The starting design is a 126-residue nanobody with no confidently predicted pose on its target, a bacterial HicB-like antitoxin domain. All structures and binding outcomes here come from computation, and none has been measured.

Target: MKYRVIIEQDEDGMYVVHCPSLPGCVSQGRTRDEARANIRDAIAGYLASLREHGEAVPPPIEEEIVEVGA

Starting design: QVQLQESGGGLVAAGGSLRLSCAASGNNVKIPQSGWYRQAPGKERELVASIFSSIVTYYADSVKGRFTISRDNAKNTVYLAMASLKPEDTAVYYCAAAPGRPGITLFLPSEDYDYWGQGTQVTVSS

Co-folded model of the target and the binder:
């Protein structure tokens, strides 16, 4: 299953990544690649916890691209 | 050694507002994971809100839409703005902080936070 993530840099240049469809699923890394690997691990752990407790997996966030004049 | 000091608690009428502050002092180490917990008499400590690096926030359902967590990195201070307060919000509020770890979630169990404040009382009168 594929999950959308949002990558942002904080004021110290650390890459902060979170998964919008999994509330509270966040990680970080010093590079984009490190942050991407870490959020992948966070998502896997989050999903394993949901399955272990018999909870439903939230559906993925819908995404649209909207063009504005230019 | 990092120490957390809460302030801003007090007595307020139902429907009122308060803003809690959590100032971090000690080493010059940034603590990206912060949260507010509360504990009412006879109840378990519960997560109220969490913030990661001023960017990602989470709120307990019971406070969503009424409380706002924020962070001022220049002052090493985390805030909890509380509006539309209810008597059910009466509790001791604790600030907690942890270093960012690979693969962690914002919902860390309370025992996984490294640093805790001493608590500030919030009392909402009916």
């Amino acid at each position: 299953m594929k999950y959308r993530v949002i990558i942002e840099q904080d004021e110290d240049g650390m890459y902060v990544v979170h998964c919008p469809s999994l509330p509270g699923c966040v990680s970080q890394g010093r590079t984009r690649d490190e942050a991407r690997a870490n959020i992948r691990d966070a998502i896997a752990g989050y999903l394993a916890s949901l399955r272990e407790h018999g909870e439903a997996v939230p559906p993925p966030i819908e995404e649209e691209i909207v063009e504005v004049g230019a | 050694q990092v120490q957390l000091q809460e302030s801003g608690g007090g007595l307020v009428a139902a429907g009122g507002s308060l803003r809690l502050s959590c100032a971090a002092s000690g080493n010059n180490v940034k603590i990206p994971q912060s949260g507010w917990y509360r504990q009412a008499p006879g109840k378990e400590r519960e997560l109220v809100a969490s913030i990661f690096s001023s960017i990602v926030t989470y709120y307990a359902d019971s406070v969503k839409g009424r409380f706002t967590i924020s962070r001022d990195n220049a002052k090493n201070t985390v805030y909890l703005a509380m509006a539309s307060l209810k008597p059910e919000d009466t509790a001791v509020y604790y600030c907690a902080a942890a270093p960012g770890r690979p693969g962690i979630t914002l919902f860390l169990p309370s025992e996984d936070y490294d640093y805790w404040g001493q608590g500030t009382q919030v009392t909402v009168s009916s």

Residues are numbered sequentially along each chain, without an antibody numbering scheme. Each step mutates the reference, the best design so far, and is compared with it.

Step 1 is S53K/V56M in CDR2 and P102N in CDR3. With the pose uncertain, none of the old residues has known contacts. The predicted call is worse. The variant has no reliable pose either, so contacts cannot explain the drop.

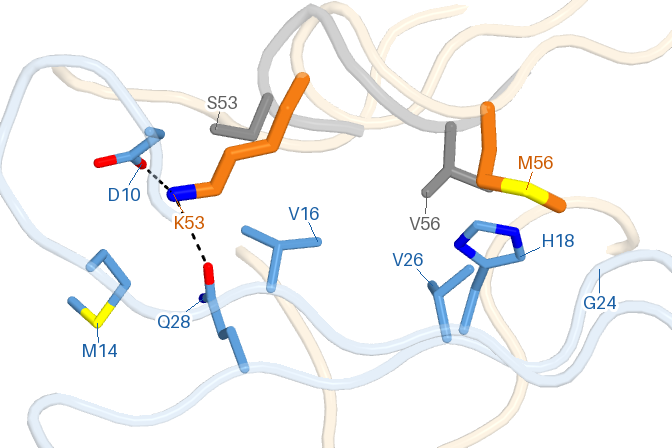
S53K and V56M near target Asp10, Val16, His18 and Val26, with old side chains gray, new ones orange and target residues blue. In every panel, a dashed line is a polar contact in that particular model; the description keeps to bonds found in a majority of the models.

Step 2 is F52D/Y58S in CDR2 and G100P in CDR3, again at positions without assignable contacts. The modelled interaction loses strength against the reference, and the pose stays unresolved. Removing aromatic surface or stiffening CDR3 could each be costly, but the effects cannot be separated.

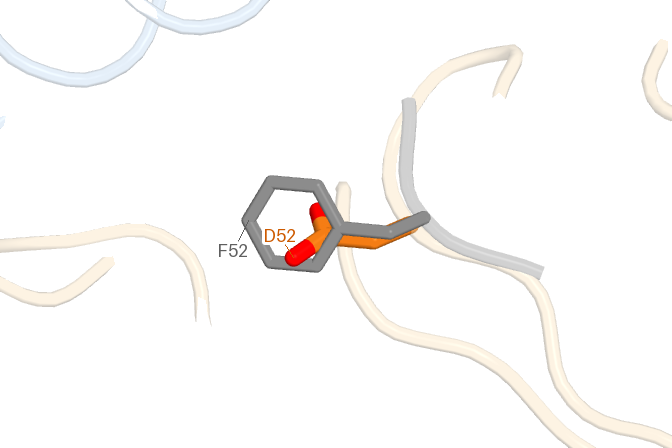
F52D, with the old binder laid onto the new pose and no target residue close enough to draw.

Step 3 is F52V/S53W in CDR2 and F107Y in CDR3, where the old residues have no established partners. Judged against the reference, the set confers diminished predicted binding. No dependable pose emerges to show why.

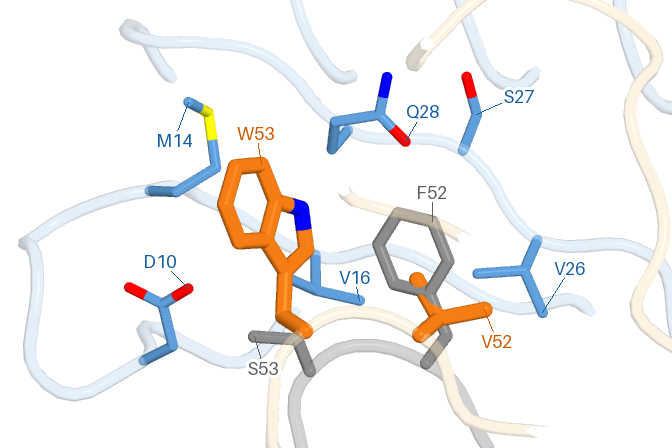
F52V and S53W near target Asp10, Met14, Val16 and Val26.

Step 4, L106G, removes a CDR3 side chain whose contacts are unknown. In a word, the prediction is neutral. The binder still has no settled placement, so this says little about what the position needs.

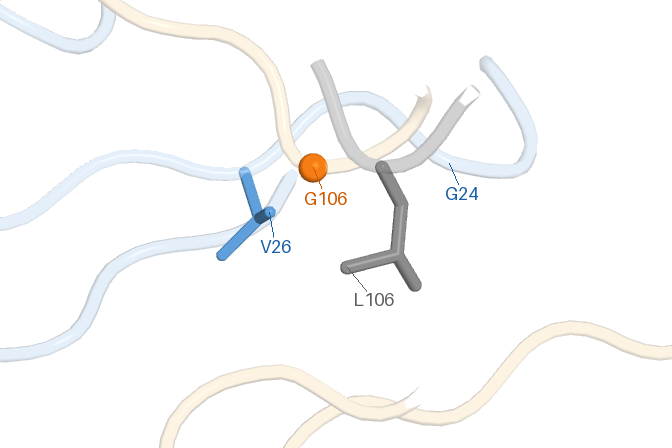
L106G near target Gly24 and Val26.

Step 5, F107I, swaps a CDR3 aromatic with no defined contacts for a branched aliphatic residue. The computed call is about the same. Ile107 only grazes target Gly24, probably too lightly to matter.

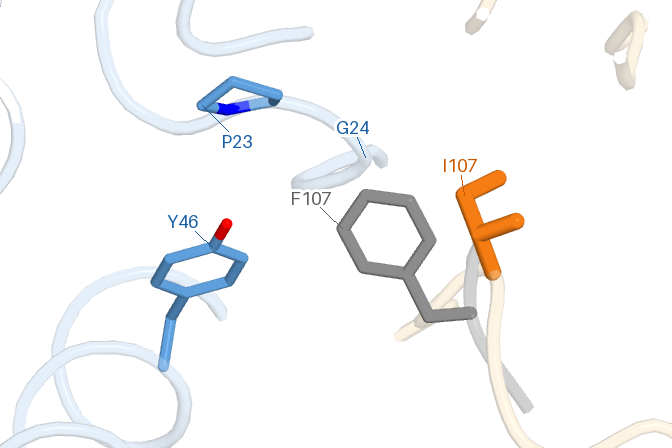
F107I near target Pro23, Gly24 and Tyr46.

Step 6, G103D, puts a negative charge in place of a CDR3 glycine with no known partner. The predicted interaction roughly keeps the strength of the reference, and the pose remains uncertain. The starting design is still the reference.

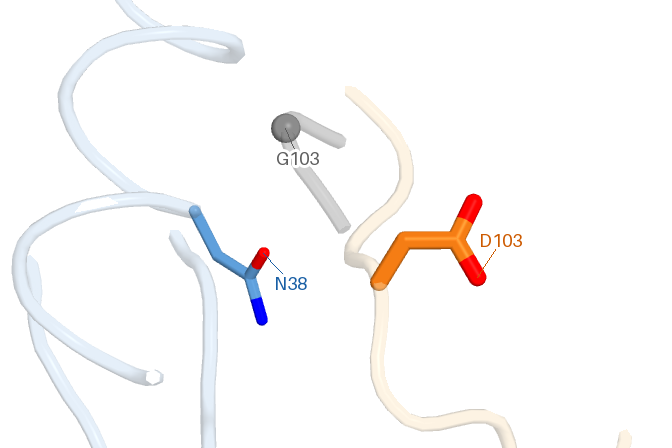
G103D near target Asn38, with the old binder laid onto the new pose.

Step 7, S54N, replaces a CDR2 serine, also without assignable contacts, with a larger amide. Judged against the reference, it confers improved predicted binding and is carried forward. A pose now emerges. CDR2 lies on the target strands carrying Glu8, Asp10, Val16 and His18, while CDR3 runs along target Gly24 and Val26. Asn54 itself has no consistent contact, so its effect may be indirect, perhaps through the shape of the CDR2 turn.

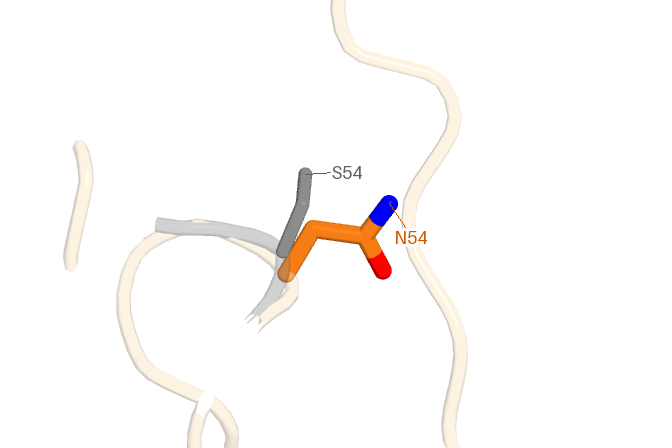
S54N, with no target residue close enough to draw.

Step 8 is S53R/I55Y in CDR2 and I104L in CDR3. Binder Ser53 hydrogen-bonds to target Asp10, and Ile55 rests against target Glu8, Asp10 and Val16. Binder Ile104 lies against target Val26 and shares a main-chain hydrogen bond with it. The one-word forecast is worse, and the pose becomes uncertain again. Arginine might seem to suit Asp10, but the larger CDR2 residues may crowd the strands. No single mutation can be blamed.

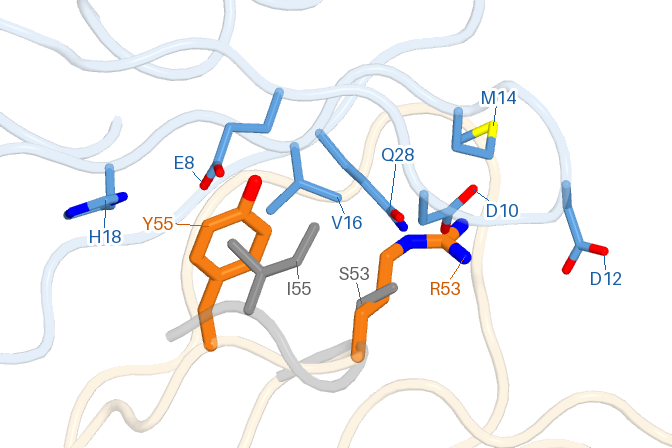
I55Y and S53R near target Glu8, Asp10 and Val16, with the variant laid onto the earlier design's pose.

Step 9, V56L, lengthens a CDR2 side chain that sits against target His18 and Val26. The predicted call is worse. This mutation alone is enough to unsettle the pose. The site may need the compact, β-branched shape of valine, a reading that also fits the methionine in step 1.

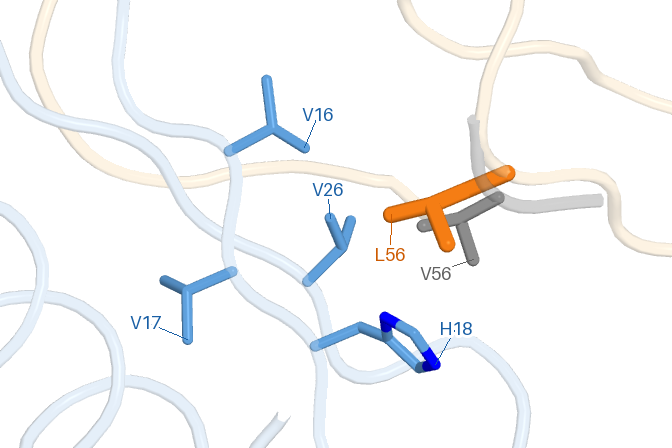
V56L near target Val16, His18 and Val26.

Step 10 is I55L/Y58F in CDR2 and L106E in CDR3. Binder Ile55 covers target Glu8, Asp10 and Val16, and Tyr58 touches target Pro23 and Gly24. Binder Leu106 contacts target Gly24 and Val26, with a main-chain hydrogen bond to Gly24. The modelled interaction loses strength against the reference, and no reliable pose remains. A carboxylate beside this nonpolar patch is a plausible cause, though the more conservative changes may contribute.

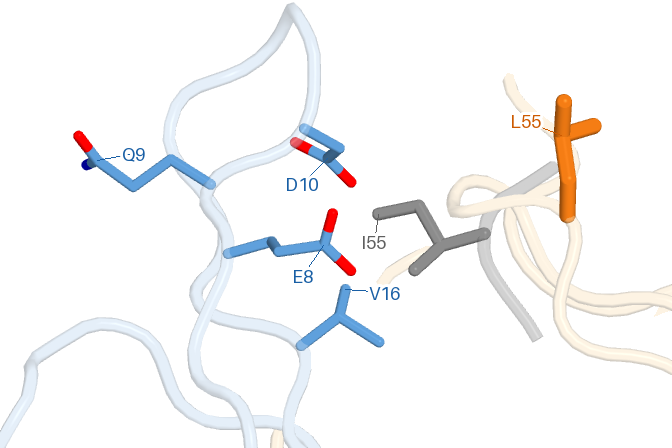
I55L near target Glu8, Gln9, Asp10 and Val16.

Step 11 is P32M in CDR1 and I104Y/L106N in CDR3. Binder Pro32 has no lasting contact, while Ile104 and Leu106 lie against target Val26 and pair their backbones with target Val26 and Gly24, respectively. Judged against the reference, the set confers greatly improved predicted binding and is carried forward.

Met32 now reaches target Gln28. Tyr104 lies on the target helix at Ala42, Gly45 and Tyr46, and Asn106 touches target Gly24 and Tyr46. The main-chain bond to Gly24 now comes from binder Phe107, suggesting that CDR3 has shifted. In CDR2, Phe52 gains contact with target Ser27, Ser53 presses against target Asp10, and Asn54 hydrogen-bonds to the backbone of target Glu11. Binder Tyr58 leaves target Pro23, Pro102 leaves target Asn38, and framework Asn73 loses a hydrogen bond to target Glu11. Small helix residues such as alanine and glycine leave room for a flat ring, which may be why tyrosine fits, but the credit belongs to the whole set.

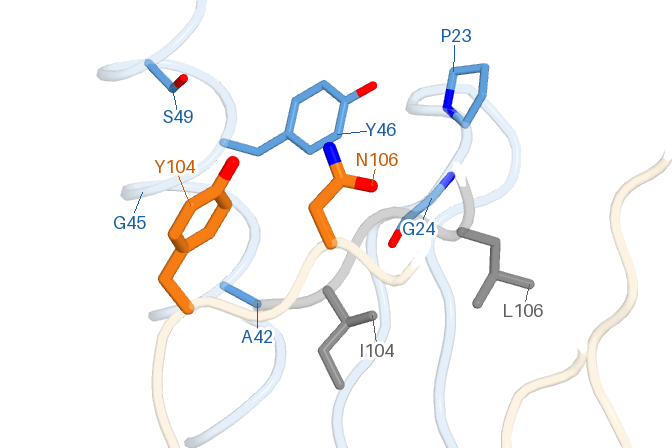
I104Y and L106N near target Gly24, Ala42, Gly45 and Tyr46, with the old binder laid onto the new pose.

Step 12 is K30Y/M32F in CDR1 and F107M in CDR3. Binder Lys30 forms salt bridges with target Asp10 and Asp12, and Met32 touches target Gln28. Binder Phe107 lies on target Gly24 and Val26, with its main-chain bond to Gly24. Summed up, the prediction is much worse.

Tyr30 hydrogen-bonds to target Asp10 and touches Asp12 and Met14, but cannot pair charges. Phe32 spreads over target Val16, Val26, Ser27 and Gln28, apparently displacing binder Phe52 from Val16 and Ser27. Met107 only brushes target Gly24. Binder Tyr58 regains target Pro23, while Asn54 loses its bond to the Glu11 backbone. Lost charge pairing, crowding and a looser CDR3 could all contribute.

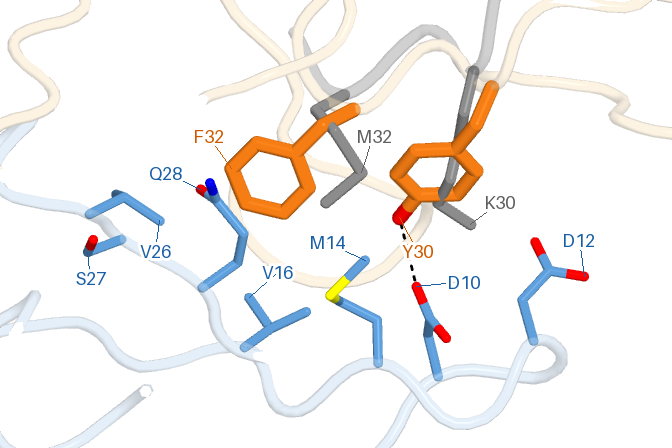
M32F and K30Y near target Asp10, Asp12, Val16 and Gln28.

Step 13, F107Y, adds a hydroxyl to the CDR3 residue that covers target Gly24 and Val26 and bonds to the Gly24 backbone. The computed call is much worse. Tyr107 loses that bond and merely skims target Pro23, Gly24 and Tyr46. In CDR2, Ser53 no longer presses on target Asp10, and Asn54 loses its packing and backbone bond with target Glu11. With CDR3 in its present form, the hydroxyl seems to disturb how the whole binder sits.

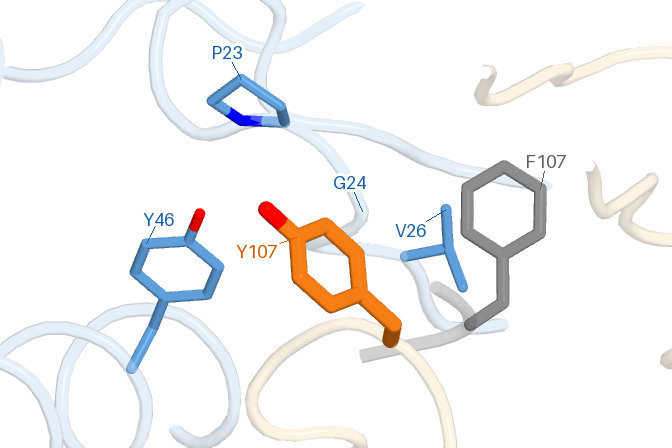
F107Y near target Pro23, Gly24, Val26 and Tyr46.

Step 14 is F107Y/P109L/D112F, all in CDR3. Binder Phe107 has the same hold on target Gly24 and Val26, while Pro109 and Asp112 have no stable contacts. The predicted interaction gains strength over the reference, and all three mutations are carried forward.

Here Tyr107 keeps both the main-chain bond and the packing. Binder Lys30 adds contact with target Met14, Tyr104 reaches target Ser49, and the Arg101 backbone hydrogen-bonds to target Gln28, although Asn106 leaves target Tyr46. Since F107Y alone does badly, the rescue depends on P109L, D112F or both. Neither new residue steadily touches the target, so they probably act by reshaping the loop.

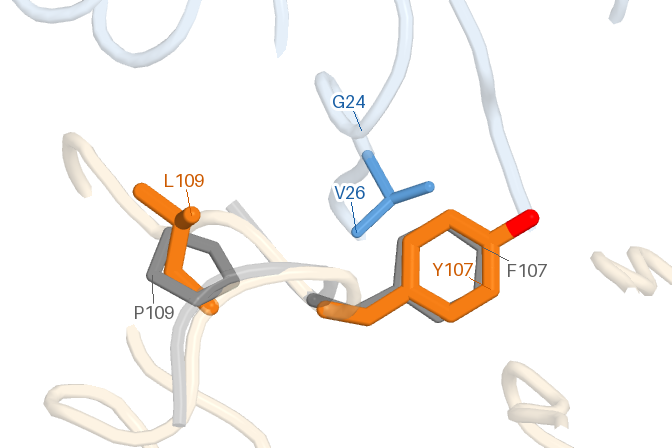
F107Y and P109L, with target Gly24 and Val26.

Step 15 is N54S in CDR2 and Y104V/Y107L in CDR3. Binder Asn54 lies against target Glu11 and hydrogen-bonds to both its side chain and its backbone. Tyr104 covers target Gly45, Tyr46 and Ser49, and Tyr107 holds target Gly24 and Val26. Judged against the reference, the set confers sharply diminished predicted binding.

Ser54 retains only the side-chain bond, and Val104 reaches only Gly45. Leu107 preserves the contacts of the tyrosine, so the other two mutations are the likelier causes. Binder Lys30 also leaves target Met14, and Ser53 loosens on target Asp10. Gains elsewhere, including binder Val56 on target Val26 and Asn106 on target Tyr46, do not compensate.

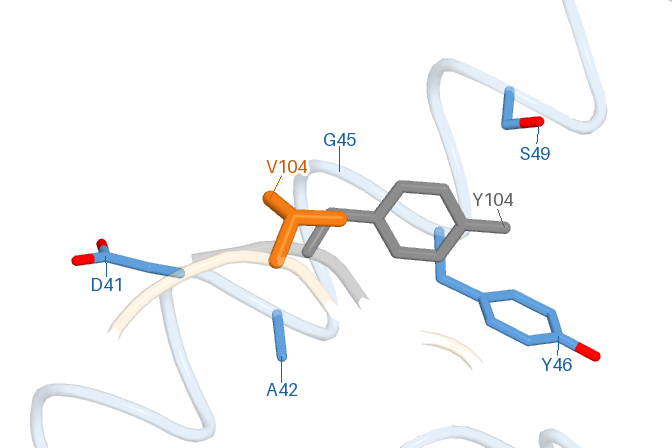
Y104V near target Ala42, Gly45, Tyr46 and Ser49.

Step 16, G100L, adds a side chain to a CDR3 glycine that only just reaches target Gln28. In a word, the prediction is worse. Leu100 does settle against Gln28, but the bond from the binder's Arg101 backbone to that residue disappears. So do the Lys30 contact with target Met14 and the Asn54 bond to the target's Glu11 backbone. Glycine may provide the room or backbone flexibility that these contacts need.

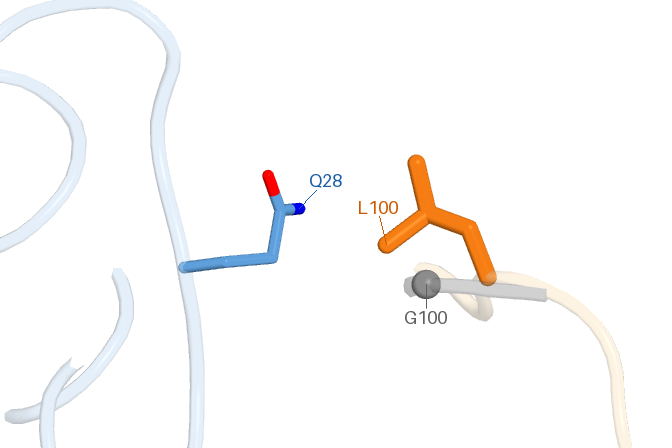
G100L beside target Gln28.

The best design overall comes from step 14 and carries P32M/S54N/I104Y/L106N/F107Y/P109L/D112F. It is predicted to bind far better than the starting design, with a confidently modelled interface.

Final design: QVQLQESGGGLVAAGGSLRLSCAASGNNVKIMQSGWYRQAPGKERELVASIFSNIVTYYADSVKGRFTISRDNAKNTVYLAMASLKPEDTAVYYCAAAPGRPGYTNYLLSEFYDYWGQGTQVTVSS

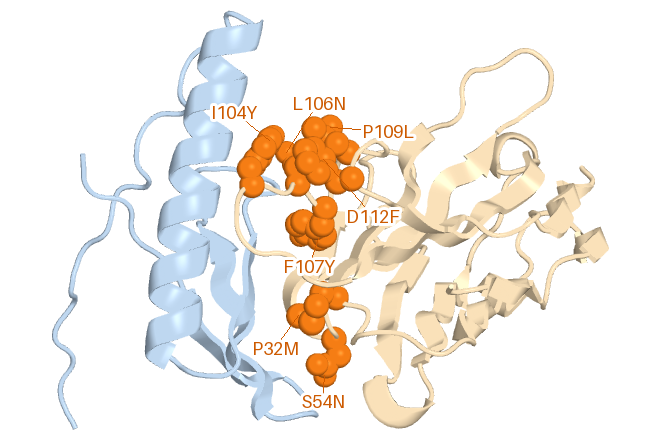
The whole final complex, with the target pale blue, the binder pale orange and side chains that differ from the start as orange spheres.

At the target's acidic turn, Asp10 to Asp12, the predictions favor a positive charge and small polar partners: binder Lys30 for Asp10 and Asp12, Ser53 for Asp10, and Asn54 for Glu11. Framework Asn73 also contacts Glu11, while Asp72 leaves an untested like charge nearby. Across the target's strands, they favor closely fitted hydrophobic residues: binder Phe52 on Val16, Val26 and Ser27, Ile55 on Glu8, Asp10 and Val16, Val56 on His18, and Met32 on Gln28.

In CDR3, the predictions favor an aromatic at position 104 over the target helix around Gly45. They also favor binder residues 105 to 108 lying along target Pro23, Gly24 and Val26, with a largely hydrophobic residue at 107 whose backbone bonds to Gly24. Tyrosine works there only with the accompanying loop mutations.

The predictions argue against lengthening Val56 or replacing Gly100 with a bulky residue. Less certainly, because these changes come in combinations, they disfavor enlarging Ser53, removing the Lys30 charge, shrinking Tyr104, or placing an acid at 106. A new local contact is a poor trade when it costs the backbone hydrogen bonds to target Glu11 or Gly24.